The target is the autoproteolytic subunit of translesion error-prone DNA polymerase V from Comamonadaceae: MHSVTPIADKPCILTLVPASVHAGFPSPAEDHVGKPLDLNDLLVTHPQATFMLSVAGDSMVEEGIDDRDIIVVNRAIKPRHGHIVVAILDGEFAVKKLYQRAGRVKLLAGNPTYPPIIPGDGQSLVVWGVVTSSITRFAI

The starting design is a 69-residue helical minibinder: MTNRELADRLVDLEDQYLEFAERGASDELIAEFRRYSYLAIDALVQHDGEAAERFVDEMARVVEKMRNE

The two are predicted to dock like this:
């Protein structure tokens, strides 16, 4: 049986440039001591509770999640109103925005062409994990 | 078992796993559980109930090993 476990515990330390890139001319030079940044620490705060999933479709495009993105999902974070979550509705996984106010729970799309999902009588809803990042890879 | 029932089992097993992982379960058992969890989620998303059930059953076996550790 093939193991599919990634080697995710090796550091990937890169330097984060302190200055922001502008559309116009660069700013005058500042003290620009770069800070080391481990990509694992940037993306993964709870490795034992973190999954990466591929996104299909455009229901979350206005939240910055595009078709074929890879989302980073943390199951150790308690879901709260306004979080982007992976939810399971009657066994079906979906990426939605969690509405949780005044005793009401809804799953909202990040695309105005999609209506809110309100779990009905007899439907099972589980908020499986909180989406902390989306990774869009561009053609090269 | 239905896709809904398998998903409910998966979530329950993952919740138990997180408790054991936080309490210092061995790295070997953590890796084993996570491998079956990935496979089970993939099978559920693809609506492959037979594969999903097999992988969820394996998740249950690993949780039991963690409990006895």
């Amino acid at each position: 049986m093939h193991s599919v476990t990634p080697i995710a515990d090796k550091p990937c330390i890169l330097t984060l440039v302190p200055a922001s890139v502008h559309a116009g001319f660069p700013s005058p030079a500042e003290d620009h001591v770069g800070k080391p940044l481990d990509l694992n620490d940037l993306l993964v705060t709870h490795p034992q509770a973190t999954f990466m999933l591929s996104v299909a479709g455009d229901s979350m495009v206005e939240e910055g999640i595009d078709d074929r993105d890879i989302i980073v999902v943390n199951r150790a974070i308690k879901p709260r109103h306004g979080h982007i979550v992976v939810a399971i509705l009657d066994g079906e996984f979906a990426v939605k925005k969690l509405y949780q106010r005044a005793g009401r729970v809804k799953l909202l799309a990040g695309n105005p062409t999609y209506p809110p999902i309100i779990p009905g009588d007899g439907q099972s809803l589980v908020v499986w994990g909180v989406v902390t990042s989306s990774i869009t890879r561009f053609a090269i | 078992m239905t896709n809904r029932e398998l998903a409910d089992r998966l979530v329950d097993l993952e919740d138990q796993y997180l408790e054991f992982a936080e309490r210092g379960a061995s790295d070997e058992l953590i890796a084993e559980f996570r491998r079956y969890s990935y496979l089970a989620i993939d099978a559920l998303v693809q609506h492959d109930g037979e594969a999903a059930e097999r992988f969820v059953d394996e998740m249950a076996r690993v949780v039991e090993k963690m409990r006895n550790e």

The target's strands present a hydrophobic patch of Phe51, Leu53, Phe93, Val126 and Trp128, bordered by loops carrying Gln48, Arg75, Asp90 and Gly91. The binder lays its first two helices across this surface. Every structure and binding outcome here is computed, not measured.

The first variant changes helix 2, with Arg34 to Ile, Ser37 to Tyr and Ile41 to Lys, and ranks far worse than the start. Arg34 normally hydrogen bonds to the target backbone at Pro47, Gln48 and Thr50, while Ser37 and Ile41 meet the hydrophobic patch. No reliable pose emerges, but losing those bonds and placing a charge among aromatic rings could both be costly.

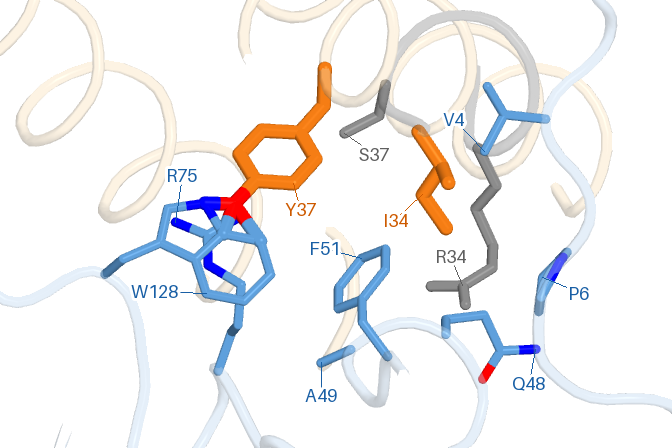
Arg34 to Ile and Ser37 to Tyr, with old side chains gray, new ones orange, and target residues including Gln48, Phe51 and Trp128 blue. The close-ups each come from a single predicted structure, whose polar contacts are dashed; the text counts only contacts that most of the models share.

Arg4 to Tyr with Arg34 to His comes out far behind in the prediction. Arg4, early in helix 1, ordinarily makes a salt bridge to target Asp90 and bonds to the backbone of target Gly122. The variant's placement is uncertain, though neither ring is likely to mimic arginine's reach and charge.

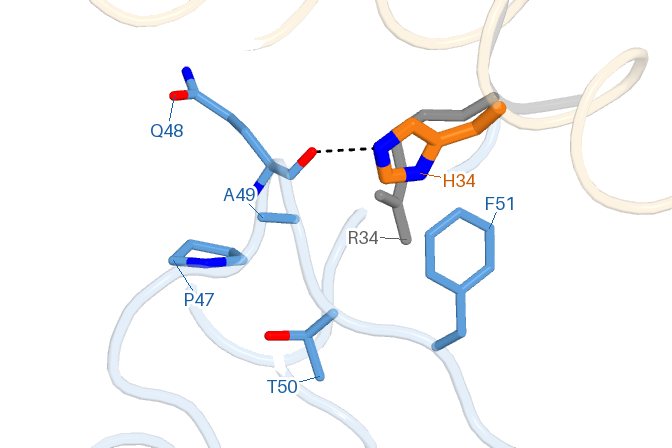
Arg34 to His beside target Pro47, Gln48 and Thr50.

Tyr17 to Gln with Ser37 to Tyr is predicted to bind much worse. Tyr17 had bonded to the backbone of target Gln48, and the small Ser37 had rested against target Phe51. Crowding at 37 is plausible, but there is no dependable structure to check.

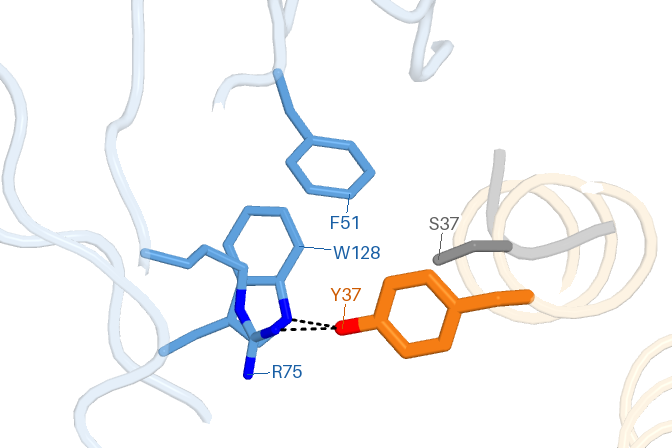
Ser37 to Tyr with target Phe51, Arg75 and Trp128.

Arg4 to Tyr with Arg35 to Thr is inferior by the score. Tyr4 still touches target Ser124 but gives up the salt bridge and backbone bond, and the binder's neighbouring Asn3 loses its bond to target Gly91. A new contact between Thr35 and target Val4 apparently cannot compensate.

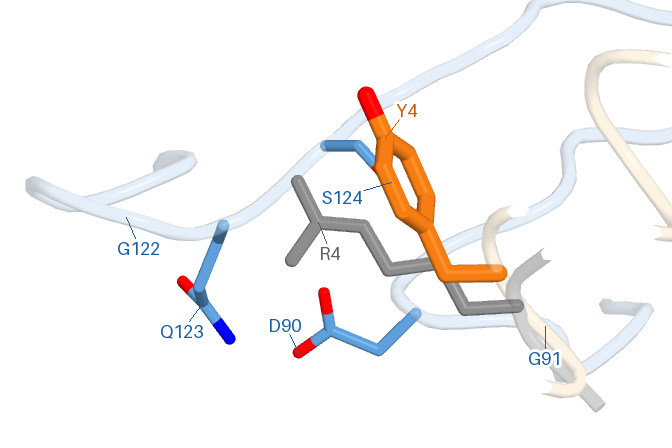
Arg4 to Tyr near target Asp90, Gly122 and Ser124.

Swapping Ser37 to Leu and Tyr38 to Leu is predicted to be harmful. Both original side chains lie against target Phe51. Leu37 keeps that contact, but Leu38 only grazes the ring and binder Ile41 leaves it, suggesting that added hydrophobicity is no substitute for fit.

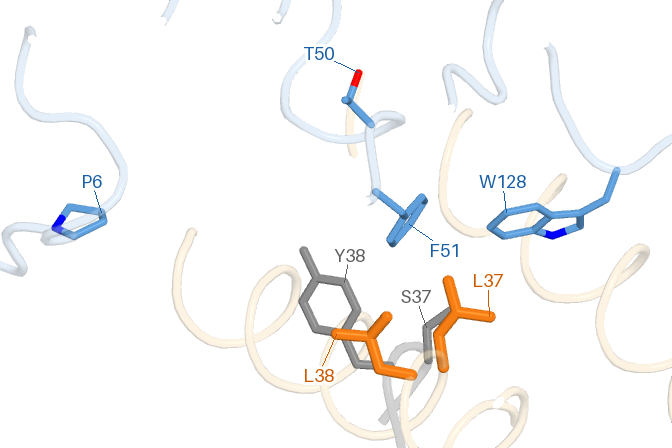
Ser37 to Leu and Tyr38 to Leu around target Phe51.

Glu14 to Leu, Ile30 to Gln and Ile41 to Phe together rank far worse. Leucine cannot reproduce Glu14's salt bridge to target Arg75 or its hydrogen bond to target Trp128. The other swaps alter residues that met target Gln48 and the aromatic rings, and without a trustworthy pose the cause stays open.

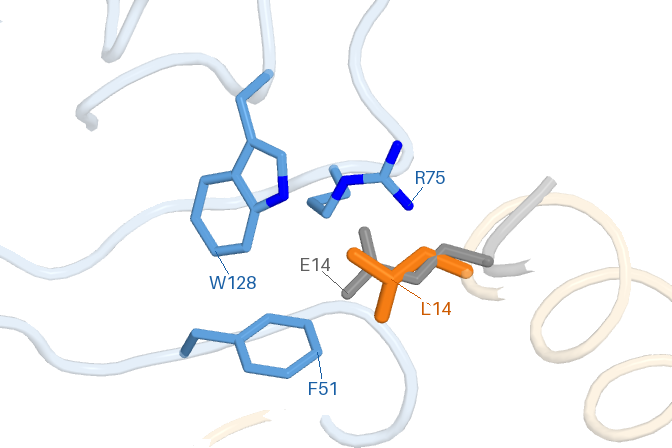
Glu14 to Leu with target Phe51, Arg75 and Trp128.

Glu14 to Asp with Arg34 to Gln comes out behind in the prediction. Asp14 retains both polar links, though it no longer packs against target Trp128. Gln34 bonds to the target backbone at Pro47 and Gln48 but misses Thr50, so shorter reach may be the problem.

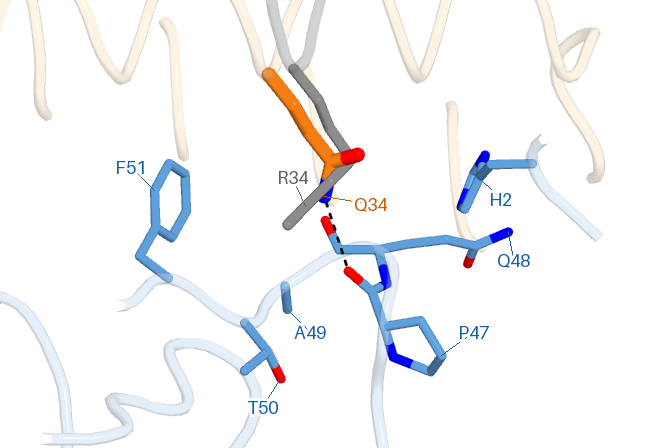
Arg34 to Gln beside target Pro47, Gln48 and Thr50.

The variant with Arg4 to Tyr and Val11 to Phe is far inferior by the score. It removes the charge facing target Asp90 and enlarges a helix 1 residue that sat against target Val126. The ring may not fit there, although the complex is too uncertain to tell.

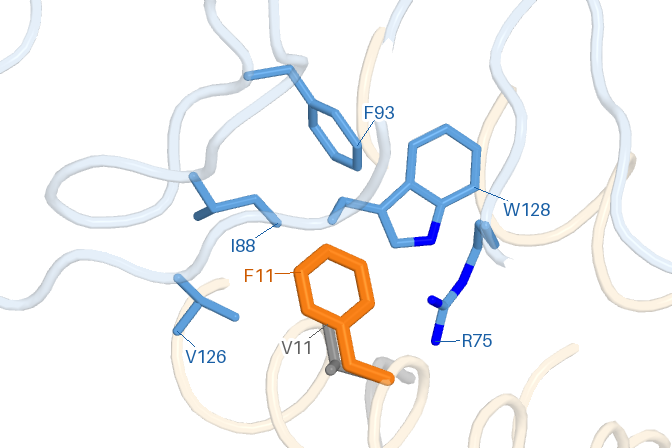
Val11 to Phe among target Ile88, Phe93, Val126 and Trp128.

Asn3 to Gln with Asp8 to Glu is predicted to bind better, and becomes the working design. Each swap lengthens a helix 1 side chain while preserving its chemistry. Gln3 keeps the backbone bond to target Gly91 and adds packing there, and Glu8 hydrogen bonds to target Ser124, which Asp8 only brushed. Either extension could be responsible.

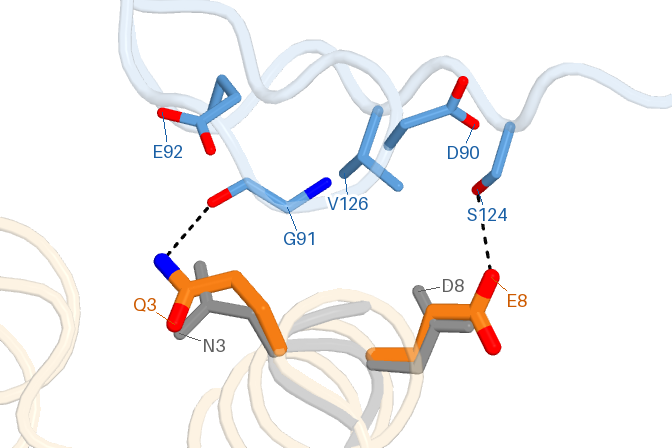
Asn3 to Gln and Asp8 to Glu near target Gly91 and Ser124.

On that background, Ala7 to Met, Glu14 to Lys and Ile30 to Leu rank far worse. The binder cannot be placed with confidence. Lys14 would put a positive charge beside target Arg75, and Met7 would add bulk near target Ile88 and Gly91, so repulsion and crowding are both candidates.

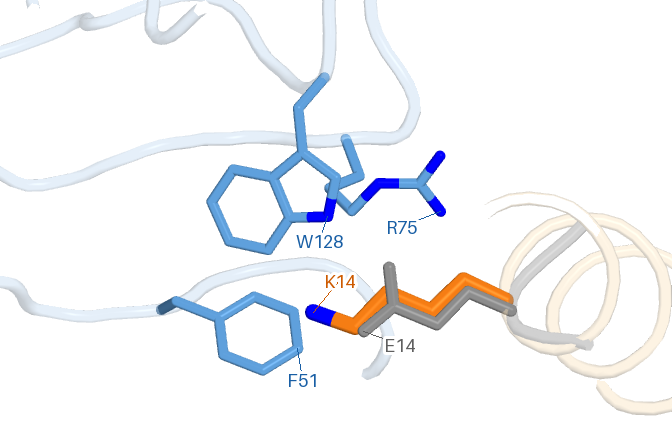
Glu14 to Lys, laid onto the earlier design's pose, with target Phe51, Arg75 and Trp128.

Glu14 to Phe with Val45 to Asp is predicted to bind worse. Phe14 lies against target Phe51, Arg75 and Trp128 but lacks glutamate's polar bonds. Late in helix 2, Asp45 loses valine's hold on target Phe93, a ring that offers a carboxylate little.

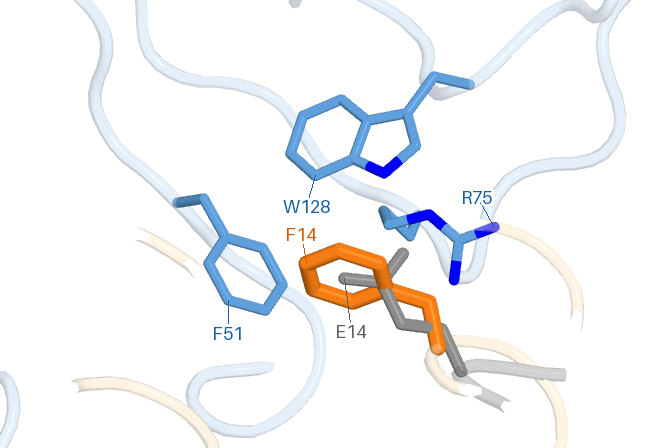
Glu14 to Phe beside target Phe51, Arg75 and Trp128.

Combining Gln3 to Asn, Leu10 to Phe and Glu14 to Leu leaves the variant far behind in the prediction. Phe10 gains contact with target Phe93 and Trp128, but Asn3 gives up its packing on target Gly91. Leu14 sits against target Arg75 without pairing with its charge, which may be the larger cost.

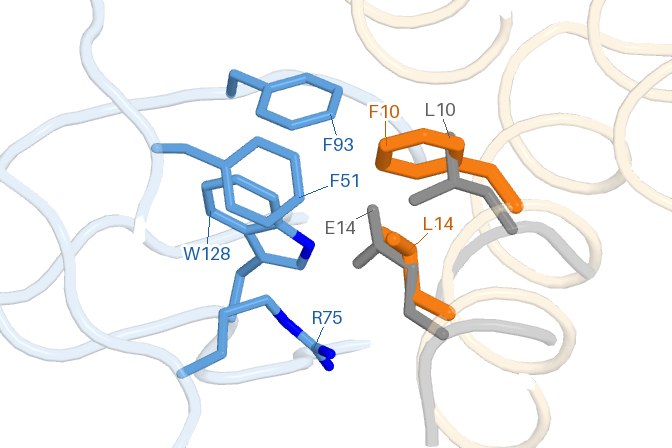
Glu14 to Leu and Leu10 to Phe with target Arg75, Phe93 and Trp128.

Leu10 to Phe, Leu39 to Gly and Val56 to Ile come out ahead in the prediction, and all enter the working design. Leu10 had hardly reached target Trp128, whereas Phe10 meets both that ring and target Phe93. Binder Glu14 is left with only its salt bridge. Positions 39 and 56 make no steady target contact, so aromatic packing is the likeliest explanation, though it is not isolated.

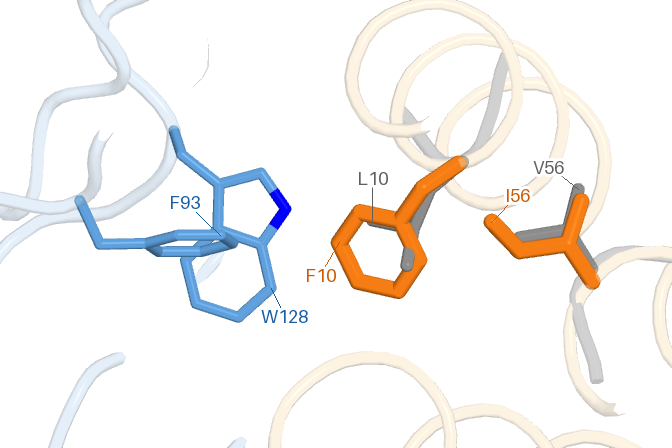
Leu10 to Phe and Val56 to Ile, shown with target Phe93 and Trp128.

Glu8 to Gln with Ser37 to Phe ranks worse. Position 8 now only skims the target with either side chain. Phe37 reaches target Phe51 and Trp128 while binder Ile41 loses both, so the new ring seems to displace existing packing.

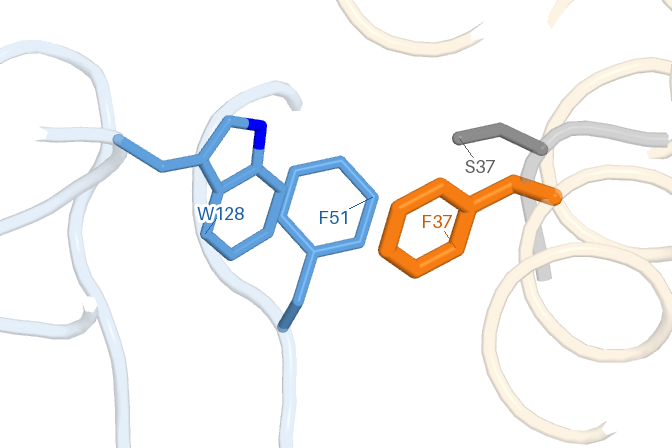
Ser37 to Phe beside target Phe51 and Trp128.

Arg4 to His with Glu14 to Asp is predicted to be harmless, ranking about level, and is not carried forward. His4 loses arginine's links to target Asp90 and Gly122. Asp14 keeps the salt bridge and recovers the hydrogen bond to target Trp128, so loss and gain may cancel.

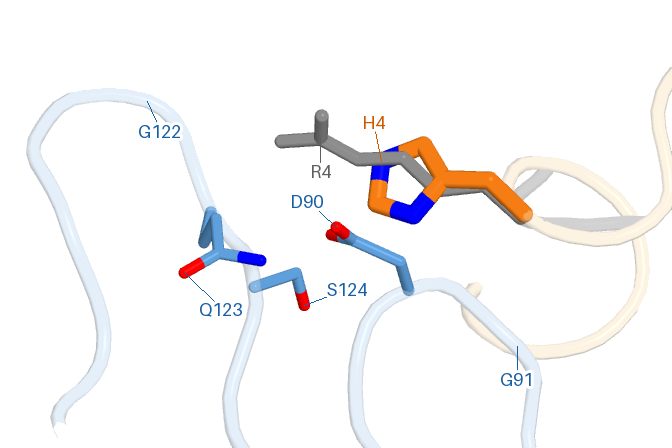
Arg4 to His near target Asp90, Gly91 and Ser124.

Glu14 to Ser with Ser37 to Ala is superior by the score, and both swaps join the working design. Ser14 trades the salt bridge for hydrogen bonds to target Arg75 and Trp128, with its backbone also engaging Arg75. Ala37, like the serine, only grazes target Phe51. Smaller side chains may let helix 2 resettle: Tyr38 now bonds to the backbone of target Met52, and Ile41 exchanges target Phe51 for Leu53 and Phe93.

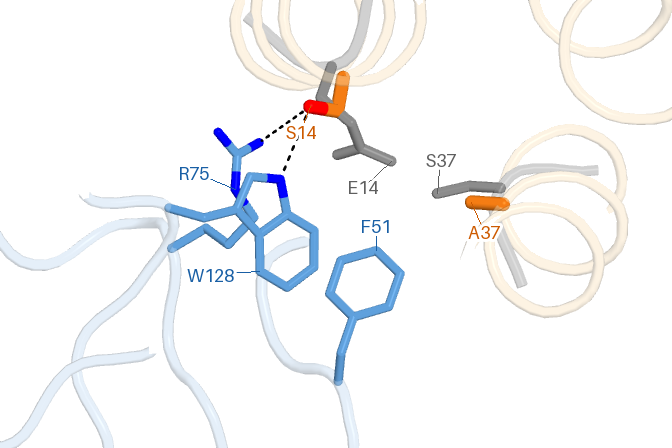
Glu14 to Ser and Ser37 to Ala with target Phe51, Arg75 and Trp128.

Arg4 to Lys, Arg34 to Trp and Ile41 to Leu are together predicted to be very harmful. Lys4 keeps the salt bridge but not the backbone bond, and Leu41 still covers the hydrophobic patch. Trp34 lies along target Gln48 to Phe51 without arginine's hydrogen bonds. The bonds from Ser14 to target Trp128 and Tyr38 to target Met52 also vanish, suggesting that packing cannot replace this polar network.

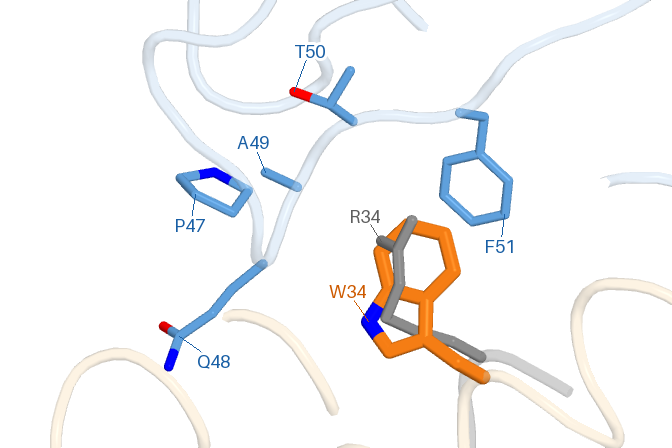
Arg34 to Trp alongside target Pro47 through Phe51.

The best design overall carries Gln3, Glu8, Phe10, Ser14, Ala37, Gly39 and Ile56, has a confidently modelled interface, and is predicted to bind far better than the start: MTQRELAERFVDLSDQYLEFAERGASDELIAEFRRYAYGAIDALVQHDGEAAERFIDEMARVVEKMRNE

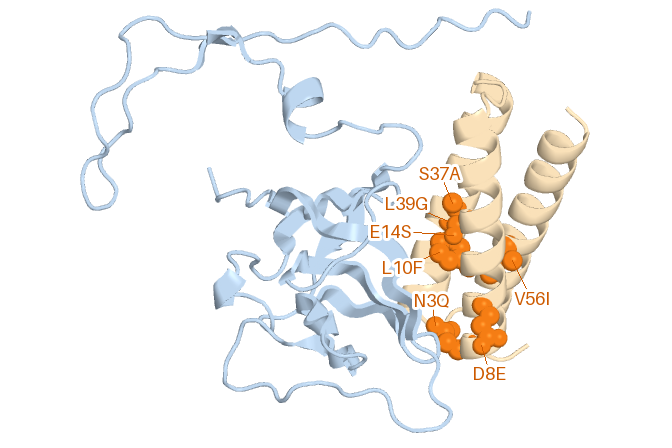
The final complex, with the target pale blue, the binder pale orange, and side chains that differ from the start as orange spheres.

Against this target, the predictions favor a hydrophobic centre ringed by polar bonds, although swaps came in groups and single-position preferences are inferences. In the centre, binder Phe10, Val11, Tyr38, Ile41, Leu44 and Val45 supply aromatic and aliphatic cover for the target's strands. At the edges, Arg4 holds target Asp90 and Gly122, Gln3 reaches target Gly91, and Arg34 and Tyr17 bond to the target backbone around Gln48. Facing target Arg75 and Trp128, position 14 suits a hydrogen-bond acceptor such as serine or an acid, while binder Asp15 provides a salt bridge.

The predictions favor keeping position 37 small, as serine or alanine. They disfavor variants that replace Arg34, put tyrosine at 4, place a hydrophobic or positive side chain at 14, or bring charge onto the hydrophobic patch at 41 or 45.